# Fitting an antibody's heavy-chain loops to a PIN domain nuclease

A surface that mixes acidic side chains, nonpolar patches and exposed backbone poses a chemical problem. A binder gains by covering the nonpolar parts, but pays for any polar group it takes out of water without offering a partner. The target here, a PIN domain nuclease from a Cytophagales toxin-antitoxin system, presents such a surface across its helices and a neighboring loop.

Target sequence: MTYLLDTHTLIWALTDFEKLPINVQQILENKSNAIVVSALSFWEMSIKRSIQKLDLNGADPEDFVLAALKSDFNILPLSYELCSSFHKLSATHHKDPFDRMLIWQALRQKCSLITIDKNIRKYTSEGLQVVW

Starting antibody Fv: VH: EVQLVESGGGLVQPGGSLRLSCAASGFVLKFRSMNWVRQAPGKGLEWVGQINKNLVFITTHYAESVKGRFTISRDDSKNSLYLQMNSLKTEDTAVYYCARLDLLQKSFEYWGQGTTVTVSS VL: DIVMTQTPLSLSVTPGQPASISCKSSQSLLESDGKTYLNWVLQKPGQSPQRLIYELSKRSSGVPDRFSGSGSGTDFTLKISRVEAEDVGVYYCMQAVKGITFGQGTKLEIK

Folding the sequences together gives this model.
């Protein structure tokens, strides 16, 4: 089973694992699952850090890239095909561009999205699988 | 089922070195706060050191009595925790336990069975 | 370091009678989330330590309801309502709020 982490889940998985729900902890600890992270999440971290809206406790977003790779998470790029096709995500349940692009990536690459965000759960009408 | 199994204890002379191992099963060790706790003969429990769960900044912390002499590490491929003990003193004689700390509950949920280290001439 | 002080250090109890162990911390264990992070650990003869009580009054899985933890601020009590033979061992209070420190231990014996 392939699971895509949102940015919040990624940060907790690497720094505060016990804050994750027990079922999410079990998914991440099961070696038969493929755990993937979007390049978008690192861009989001980088933007939010530059505007002082995210404290990573002295870490840089690059440190999270290294930690993700060492944890056997696969990092998915944002291909130009994925980015250019984003306009086909017809639902507009909310406006956060990071969330909507992450949803699109999960749909196109057939991943279950691990997220606490209730607005993202509205996209199950578009075929999105959501876990929390 | 969560299990912690220590090994590597033995008899060593003062000034010597010894490496303890703690094999974990039933969970992925690197995601947890892992600690060493010791108990000298007839004495109480004493915290020795910790390796944090933060995979972005891997840090270790030590009791003052062992700082500079003991080193905690882990091997993620073996799901194992280690305690390297150098410059051993007779007061390091103890049963050594590995223990998993739950940082939300601030408690040791799981303890190993312990391994005995004896430092004597 | 937060110093944890237990009294008594030794306790001898007739089976079926209550027992009470006191623990004092040098600093408050009450955190801003409203929880008090006081722990009790039991080490039975020849065994490794095991968690008994956490978050002041919560019993670990498998701990009988004759064990209860209470207190506030810096003063804490572990009570055993009816001591049984299996309760022998050394009881430690401990904290992991600031560093990790244990009390000296209280040895419980049966008369």
């Amino acid at each position: 089973m392939t699971y895509l982490l949102d940015t919040h889940t990624l940060i907790w998985a690497l720094t505060d694992f016990e804050k994750l729900p027990i079922n999410v902890q079990q998914i991440l600890e099961n070696k038969s699952n493929a755990i993937v992270v979007s390049a978008l999440s690192f861009w989001e971290m980088s933007i939010k850090r530059s505007i002082q809206k995210l404290d990573l406790n002295g870490a840089d977003p690059e440190d999270f890239v290294l930690a993700a790779l060492k944890s056997d998470f696969n990092i998915l790029p944002l291909s130009y095909e994925l980015c250019s096709s984003f306009h086909k995500l017809s639902a507009t349940h909310h406006k956060d561009p990071f969330d909507r692009m992450l949803i699109w990536q999960a749909l196109r690459q057939k991943c279950s999205l691990i997220t606490i965000d209730k607005n993202i759960r509205k996209y199950t009408s578009e075929g999105l699988q959501v876990v929390w | 089922e969560v299990q912690l199994v220590e090994s590597g204890g033995g008899l060593v002379q003062p000034g010597g070195s010894l490496r303890l191992s703690c094999a974990a099963s039933g969970f992925v060790l690197k995601f947890r706060s892992m600690n060493w706790v010791r108990q000298a003969p007839g004495k109480g429990l004493e915290w020795v050191g910790q390796i944090n769960k933060n995979l972005v900044f891997i840090t270790t912390h030590y009791a003052e009595s062992v700082k500079g002499r003991f080193t905690i590490s882990r091997d993620d491929s073996k799901n194992s925790l280690y305690l390297q003990m150098n410059s051993l003193k007779t007061e390091d004689t103890a049963v050594y336990y590995c223990a998993r700390l739950d940082l939300l509950q601030k408690s040791f949920e799981y303890w190993g069975q312990g391994t005995t280290v004896t430092v004597s001439s | 370091d937060i110093v944890m002080t237990q009294t008594p250090l030794s306790l001898s109890v007739t089976p079926g009678q209550p027992a009470s162990i006191s623990c004092k911390s040098s600093q408050s264990l009450l955190e801003s989330d409203g929880k008090t992070y006081l722990n009790w650990v039991l080490q039975k003869p020849g065994q490794s330590p095991q968690r008994l009580i956490y978050e002041l009054s919560k019993r670990s899985s498998g701990v009988p309801d004759r064990f209860s933890g209470s207190g506030s601020g810096t003063d804490f009590t572990l009570k055993i309502s009816r001591v049984e033979a299996e309760d022998v061992g050394v009881y430690y209070c401990m904290q992991a709020v600031k560093g990790i420190t244990f009390g000296q231990g209280t040895k419980l014996e049966i008369k």

All structures and binding outcomes here are a model's predictions, not measurements. Antibody residues are labeled by chain, heavy or light, and numbering runs sequentially along each chain instead of following an antibody scheme.

## Heavy R32N

In CDR-H1 of the starting design, heavy R32 rests against target F17, hydrogen bonds to Q25 and forms a salt bridge with E29. With asparagine in its place, predicted binding is greatly reduced, and the start remains the running best. The model cannot place this variant reliably, but asparagine is probably too short to span the same partners.

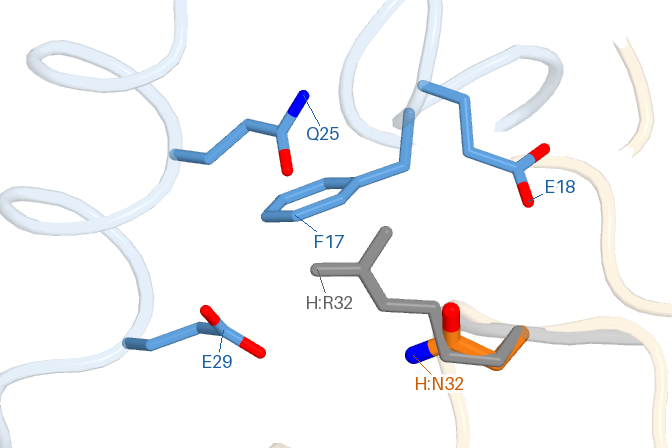
Heavy R32N is overlaid on the earlier pose, with the old side chain gray, the new one orange, and target F17, E18, Q25 and E29 blue. In every panel, a dashed line is a polar contact in that particular model; only those that persist from model to model count as bonds in the text.

## Heavy F31V and L104Q

This variant shrinks heavy F31, which lies against target F17 and E29, and puts a polar amide at heavy L104, which contacts target E18 and K19. Predicted binding is sharply reduced, with no dependable pose. Lost nonpolar contact is a plausible cause, though the two mutations cannot be separated.

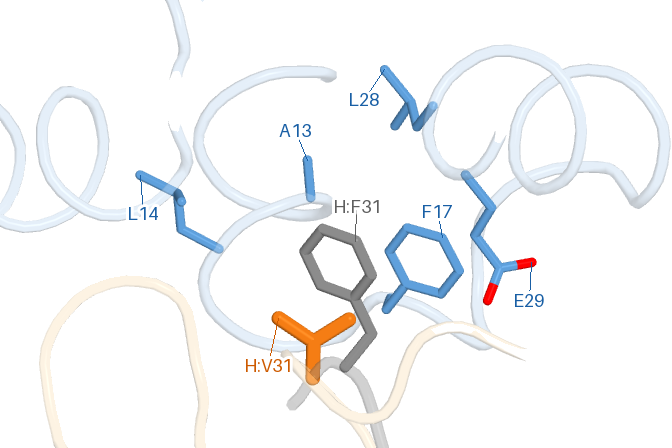
Heavy F31V is overlaid on the earlier pose near target A13, L14, F17 and E29.

## Heavy N54L

Heavy N54, in CDR-H2, sits against target T15. Replacing it with leucine greatly reduces predicted binding. No trustworthy pose emerges; since the two residues are broadly similar in size, the amide's polarity or its influence on loop shape may be what matters.

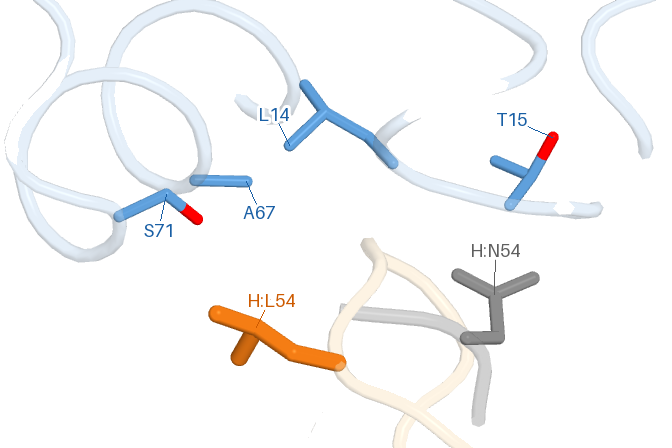
Heavy N54L is overlaid on the earlier pose beside target L14, T15, A67 and S71.

## Heavy F31L

Here the only mutation is leucine for heavy F31, the ring that meets target F17 and E29. Predicted binding is strongly reduced, and the binder's placement becomes uncertain. Hydrophobicity alone seems insufficient, perhaps because a branched side chain cannot reproduce the ring's broad, flat face.

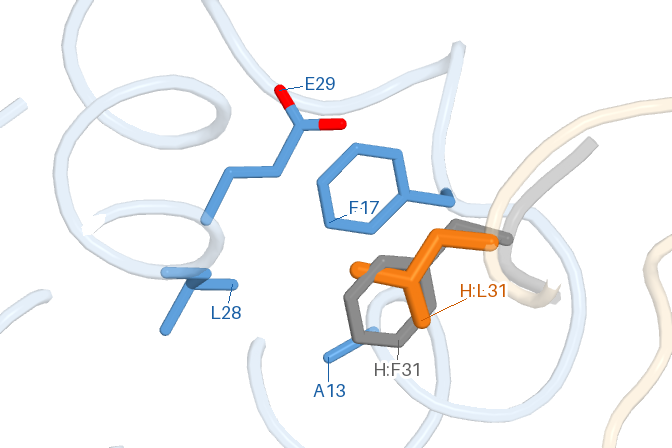
Heavy F31L is shown with target A13, F17, L28 and E29.

## Heavy V56E and L103N

Glutamate replaces heavy V56, which touches target D63 and F64, and asparagine replaces heavy L103, whose backbone hydrogen bonds to target E18. The pair reduces predicted binding and leaves no reliable pose. A carboxylate beside target D63 could be repelled, although either mutation may be responsible.

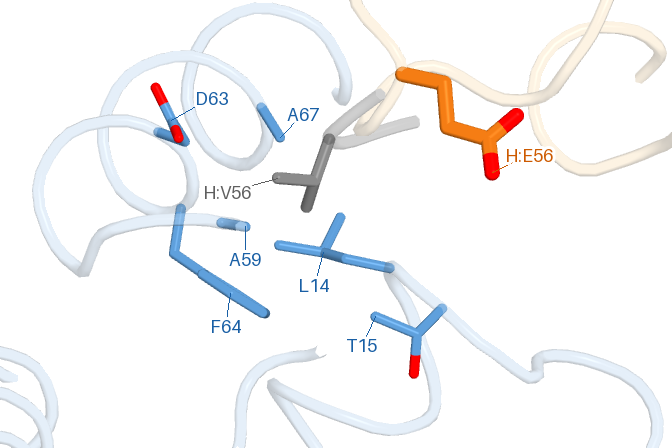
Heavy V56E appears among target L14, T15, D63 and F64.

## Heavy L104A

Trimming heavy L104 to alanine removes most of a CDR-H3 side chain that leans on target E18 and K19. Predicted binding is essentially unchanged, so the start stays the running best. The alanine only grazes target E18, which suggests that the leucine's packing contributes little.

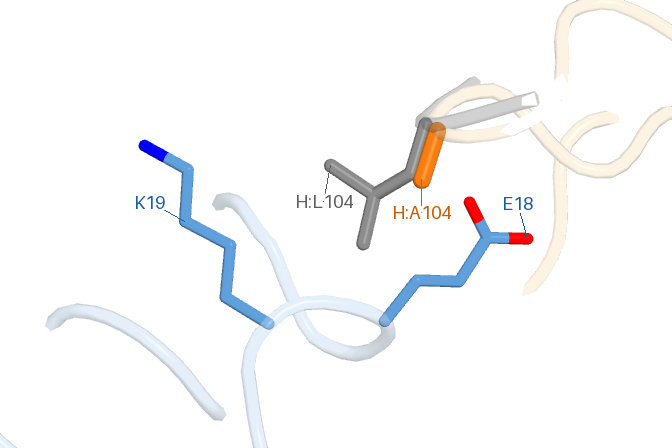
Heavy L104A is shown beside target E18 and K19.

## Heavy R32Y and N54L

Tyrosine takes over from heavy R32, the partner of target F17, Q25 and E29, while leucine replaces heavy N54 next to target T15. Predicted binding is greatly reduced, and the model settles on no convincing pose. Because heavy N54L alone has a large effect, this says little about the tyrosine.

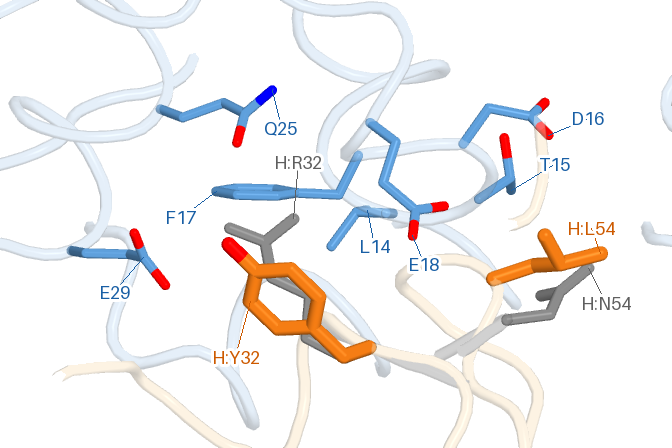
Heavy R32Y and N54L are overlaid on the earlier pose near target T15, F17, Q25 and E29.

## Heavy F57Q

Heavy F57 lies over the target loop at G58 and A59. With glutamine there, predicted binding is improved, and this variant becomes the running best. The glutamine keeps contact with target A59 and adds a hydrogen bond to the backbone of target N57, while heavy K53 stops packing against target D16. The loop's exposed backbone probably suits an amide, which can satisfy a polar group that a phenyl ring can only cover.

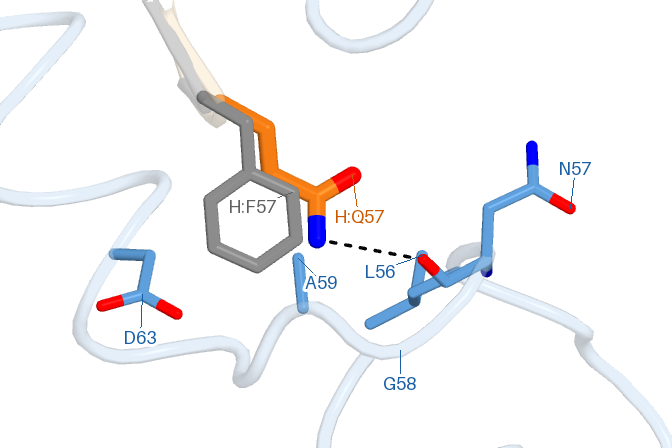
Heavy F57Q is shown with target N57, G58, A59 and D63.

## Heavy F31S and L55F

Serine replaces the heavy F31 ring at target F17 and E29. Phenylalanine replaces heavy L55, which touches target L14 and shares a backbone-to-backbone hydrogen bond with it. Against the new running best, predicted binding is severely reduced. Without a reliable pose, both the missing ring and crowding near target L14 remain possible explanations.

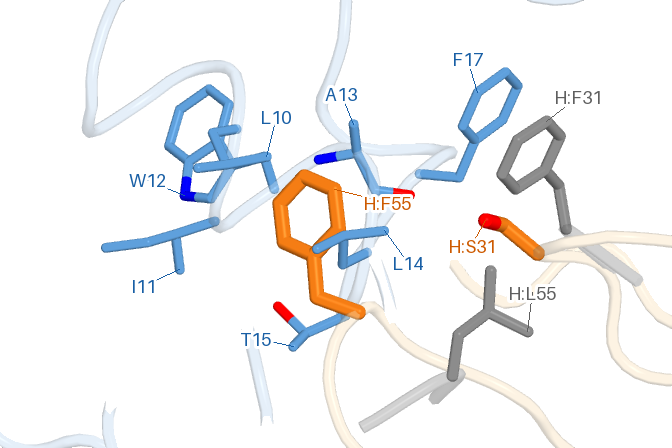
Heavy F31S and L55F are overlaid on the earlier pose near target A13, L14, T15 and F17.

## Heavy V28I

Heavy V28 rests on target E29 and hydrogen bonds to it through its own backbone. Isoleucine adds just one carbon, and predicted binding is reduced. Both interactions persist, and heavy K53 regains its packing against target D16, so the contacts do not explain the loss.

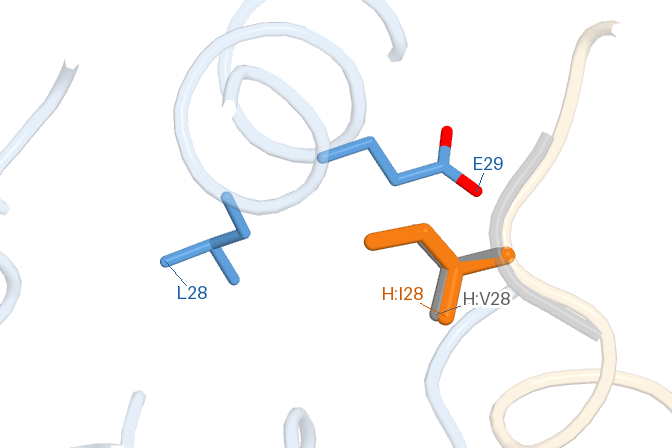
Heavy V28I is shown next to target L28 and E29.

## Heavy K30N and K53V

This variant exchanges two lysines for asparagine and valine. In the running best, heavy K30 hydrogen bonds to the backbone of target K70 and touches S71, while heavy K53 hydrogen bonds to the backbone of target T15 and forms a salt bridge with D16. Predicted binding is greatly reduced, with no credible pose. Lost polar contacts or a poor fit for the branched valine could each contribute.

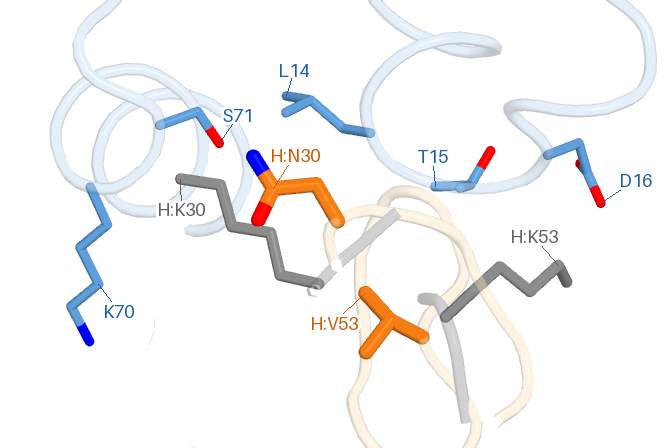
Heavy K30N and K53V are overlaid on the earlier pose near target T15, D16, K70 and S71.

## Heavy K53S

Heavy K53, with its links to target T15 and D16, now changes alone to serine. Predicted binding is improved, and the mutation joins heavy F57Q in the running best. Serine only brushes target L14 and T15, while heavy L103 gains packing against target E18. The lysine's polar contacts may not repay the cost of confining and partly desolvating it, and a small residue may let the loops settle more comfortably.

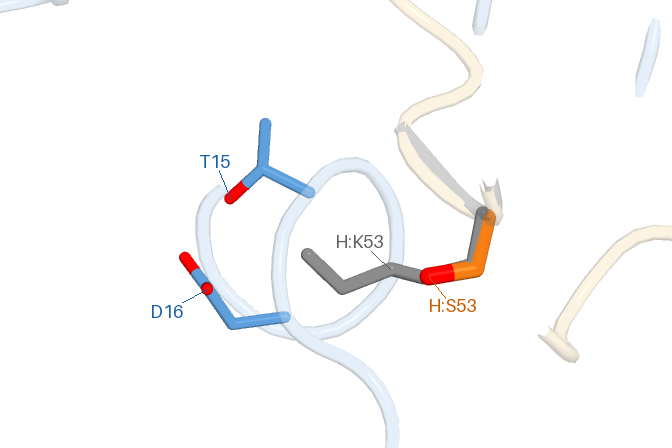
Heavy K53S is shown beside target T15 and D16.

## Heavy D102S and L103T

Two hydroxyl side chains enter CDR-H3. They replace heavy D102, whose negative charge sits close to target E18, and heavy L103, which meets that glutamate through packing and a backbone hydrogen bond. Together they improve predicted binding, and both are carried forward. Serine and threonine each hydrogen bond to target E18, and the backbone bond survives, although heavy R32 loses its salt bridge with target E29. Trading repulsion for hydrogen bond donors is the likely benefit, but neither mutation can be credited alone.

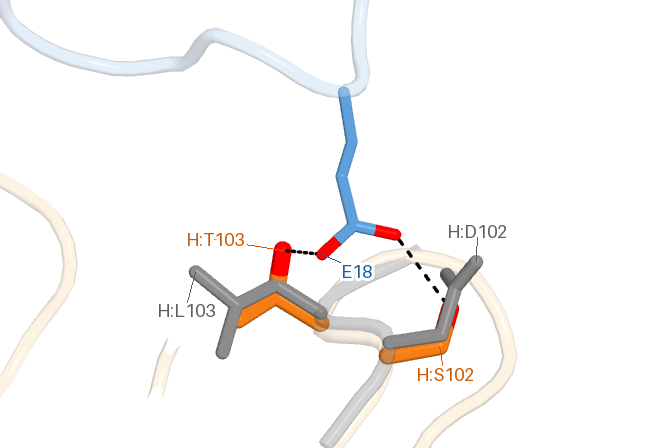
Heavy D102S and L103T are shown with target E18.

## Heavy V56N

In the running best, heavy V56 nestles among target L14, T15, D63 and F64. Changing it to asparagine sharply reduces predicted binding. The new residue lies elsewhere, touching target K70 and hydrogen bonding to S71 and the backbone of A67. Heavy L55 gains packing and heavy R32 recovers its salt bridge, but heavy N54 leaves target T15 and heavy Q57 loses its hold on the target loop. The largely nonpolar patch apparently disfavors an amide, shifting CDR-H2.

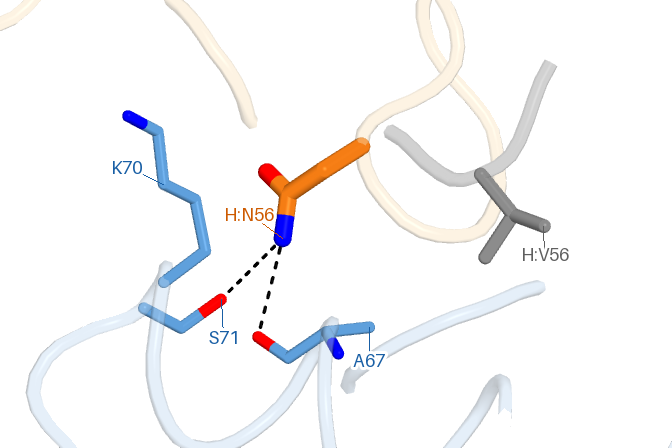
Heavy V56N is shown near target A67, K70 and S71, with the old binder overlaid on the new pose.

## Heavy V56R

The same heavy V56, packed against target L14, T15, D63 and F64, becomes arginine. Predicted binding is greatly reduced. The arginine forms a salt bridge with target D63 and a hydrogen bond to the backbone of G58, and heavy R32 gains salt bridges too. However, heavy L55 and Q57 lose their hydrogen bonds to the target backbone, and heavy N54 parts from target T15. Added charge pairs seemingly cannot compensate for a bulky residue unseating its neighbors.

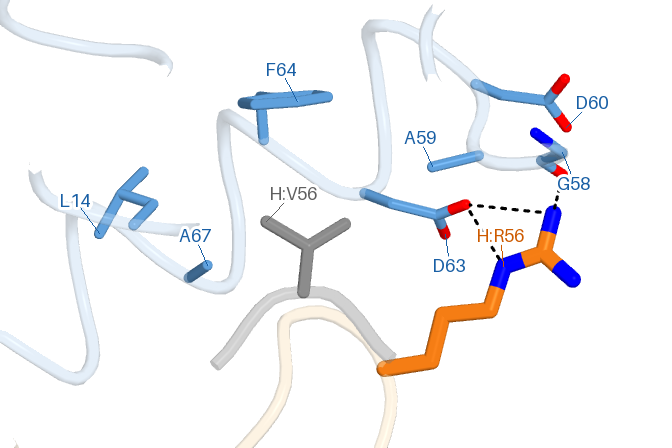
Heavy V56R appears among target L14, G58, D63 and F64.

## Heavy V28H and F31I

Histidine replaces heavy V28 at target E29, and isoleucine replaces heavy F31 at target F17 and E29. The result is a large reduction in predicted binding. Both new residues touch the same partners, but the backbone hydrogen bond to target E29 disappears, as does the packing of heavy K30 against target S71 and of heavy R32 against target F17. The pair appears to loosen CDR-H1 as a whole.

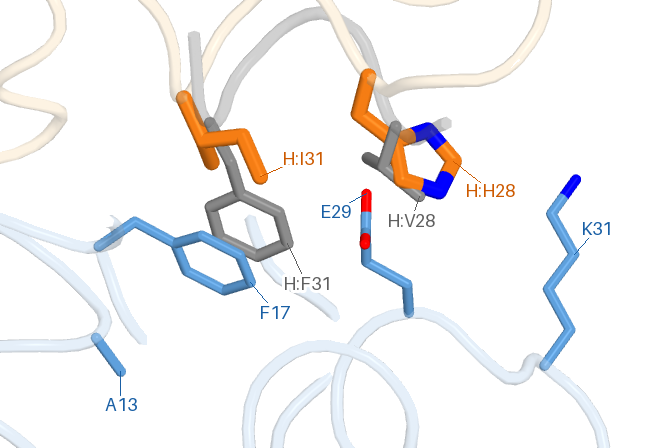
Heavy V28H and F31I are shown with target A13, F17, E29 and K31.

## Heavy F31Y and L101E

Heavy F31, against target F17 and E29, gains a hydroxyl, while heavy L101, at the edge of contact with target E18, becomes glutamate. Predicted binding is strongly reduced. Both positions keep their contacts, heavy R32 regains its salt bridge with target E29, and heavy E109 is no longer close to target E18, so the contacts offer no clear explanation. Burying the hydroxyl or adding an acid near target E18 might be costly.

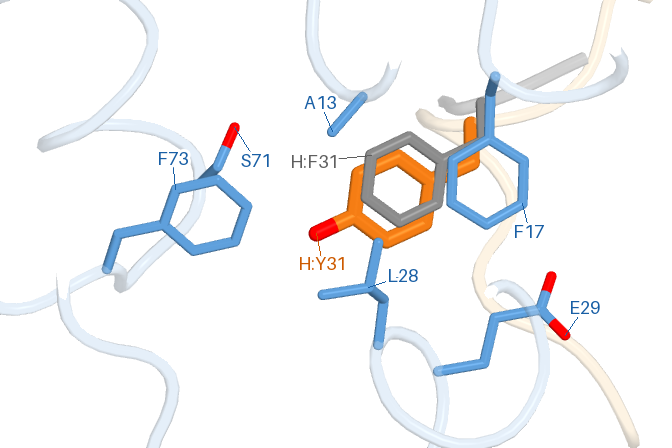
Heavy F31Y is shown among target A13, F17, E29 and S71.

## What this target wants from a binder

The best design overall carries heavy K53S, F57Q, D102S and L103T. Its predicted binding is greatly improved over the start, and its interface is modelled with confidence.

Final sequence: VH: EVQLVESGGGLVQPGGSLRLSCAASGFVLKFRSMNWVRQAPGKGLEWVGQINSNLVQITTHYAESVKGRFTISRDDSKNSLYLQMNSLKTEDTAVYYCARLSTLQKSFEYWGQGTTVTVSS VL: DIVMTQTPLSLSVTPGQPASISCKSSQSLLESDGKTYLNWVLQKPGQSPQRLIYELSKRSSGVPDRFSGSGSGTDFTLKISRVEAEDVGVYYCMQAVKGITFGQGTKLEIK

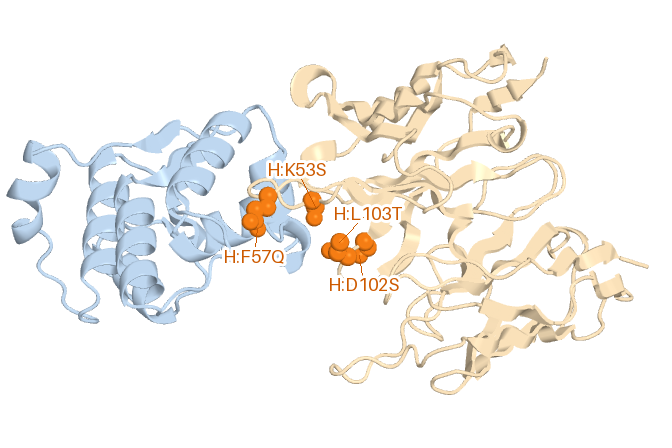
The final complex shows the target in pale blue and the binder in pale orange, with side chains that differ from the start as orange spheres.

The predictions favor an interface carried by the heavy chain. In CDR-H1, they favor phenylalanine at heavy 31 against target F17 and E29, a long arginine at heavy 32 reaching target F17 and Q25, and valine over isoleucine at heavy 28.

In CDR-H2, they favor a small serine at heavy 53, asparagine at 54 and a compact, nonpolar valine at 56, with heavy L55 and Q57 hydrogen bonding to the target backbone. In CDR-H3, they favor neutral hydroxyl donors at heavy 102 and 103, taken as a pair, facing target E18, while heavy 104 tolerates alanine.

The predictions argue against swapping the heavy F31 ring for an aliphatic group, putting leucine at heavy 54, placing polar or bulky residues at heavy 56, and, more tentatively, setting acids beside the target's own. At this site, a snug fit and hydrogen bonds to backbone appear to matter more for predicted binding than extra salt bridges.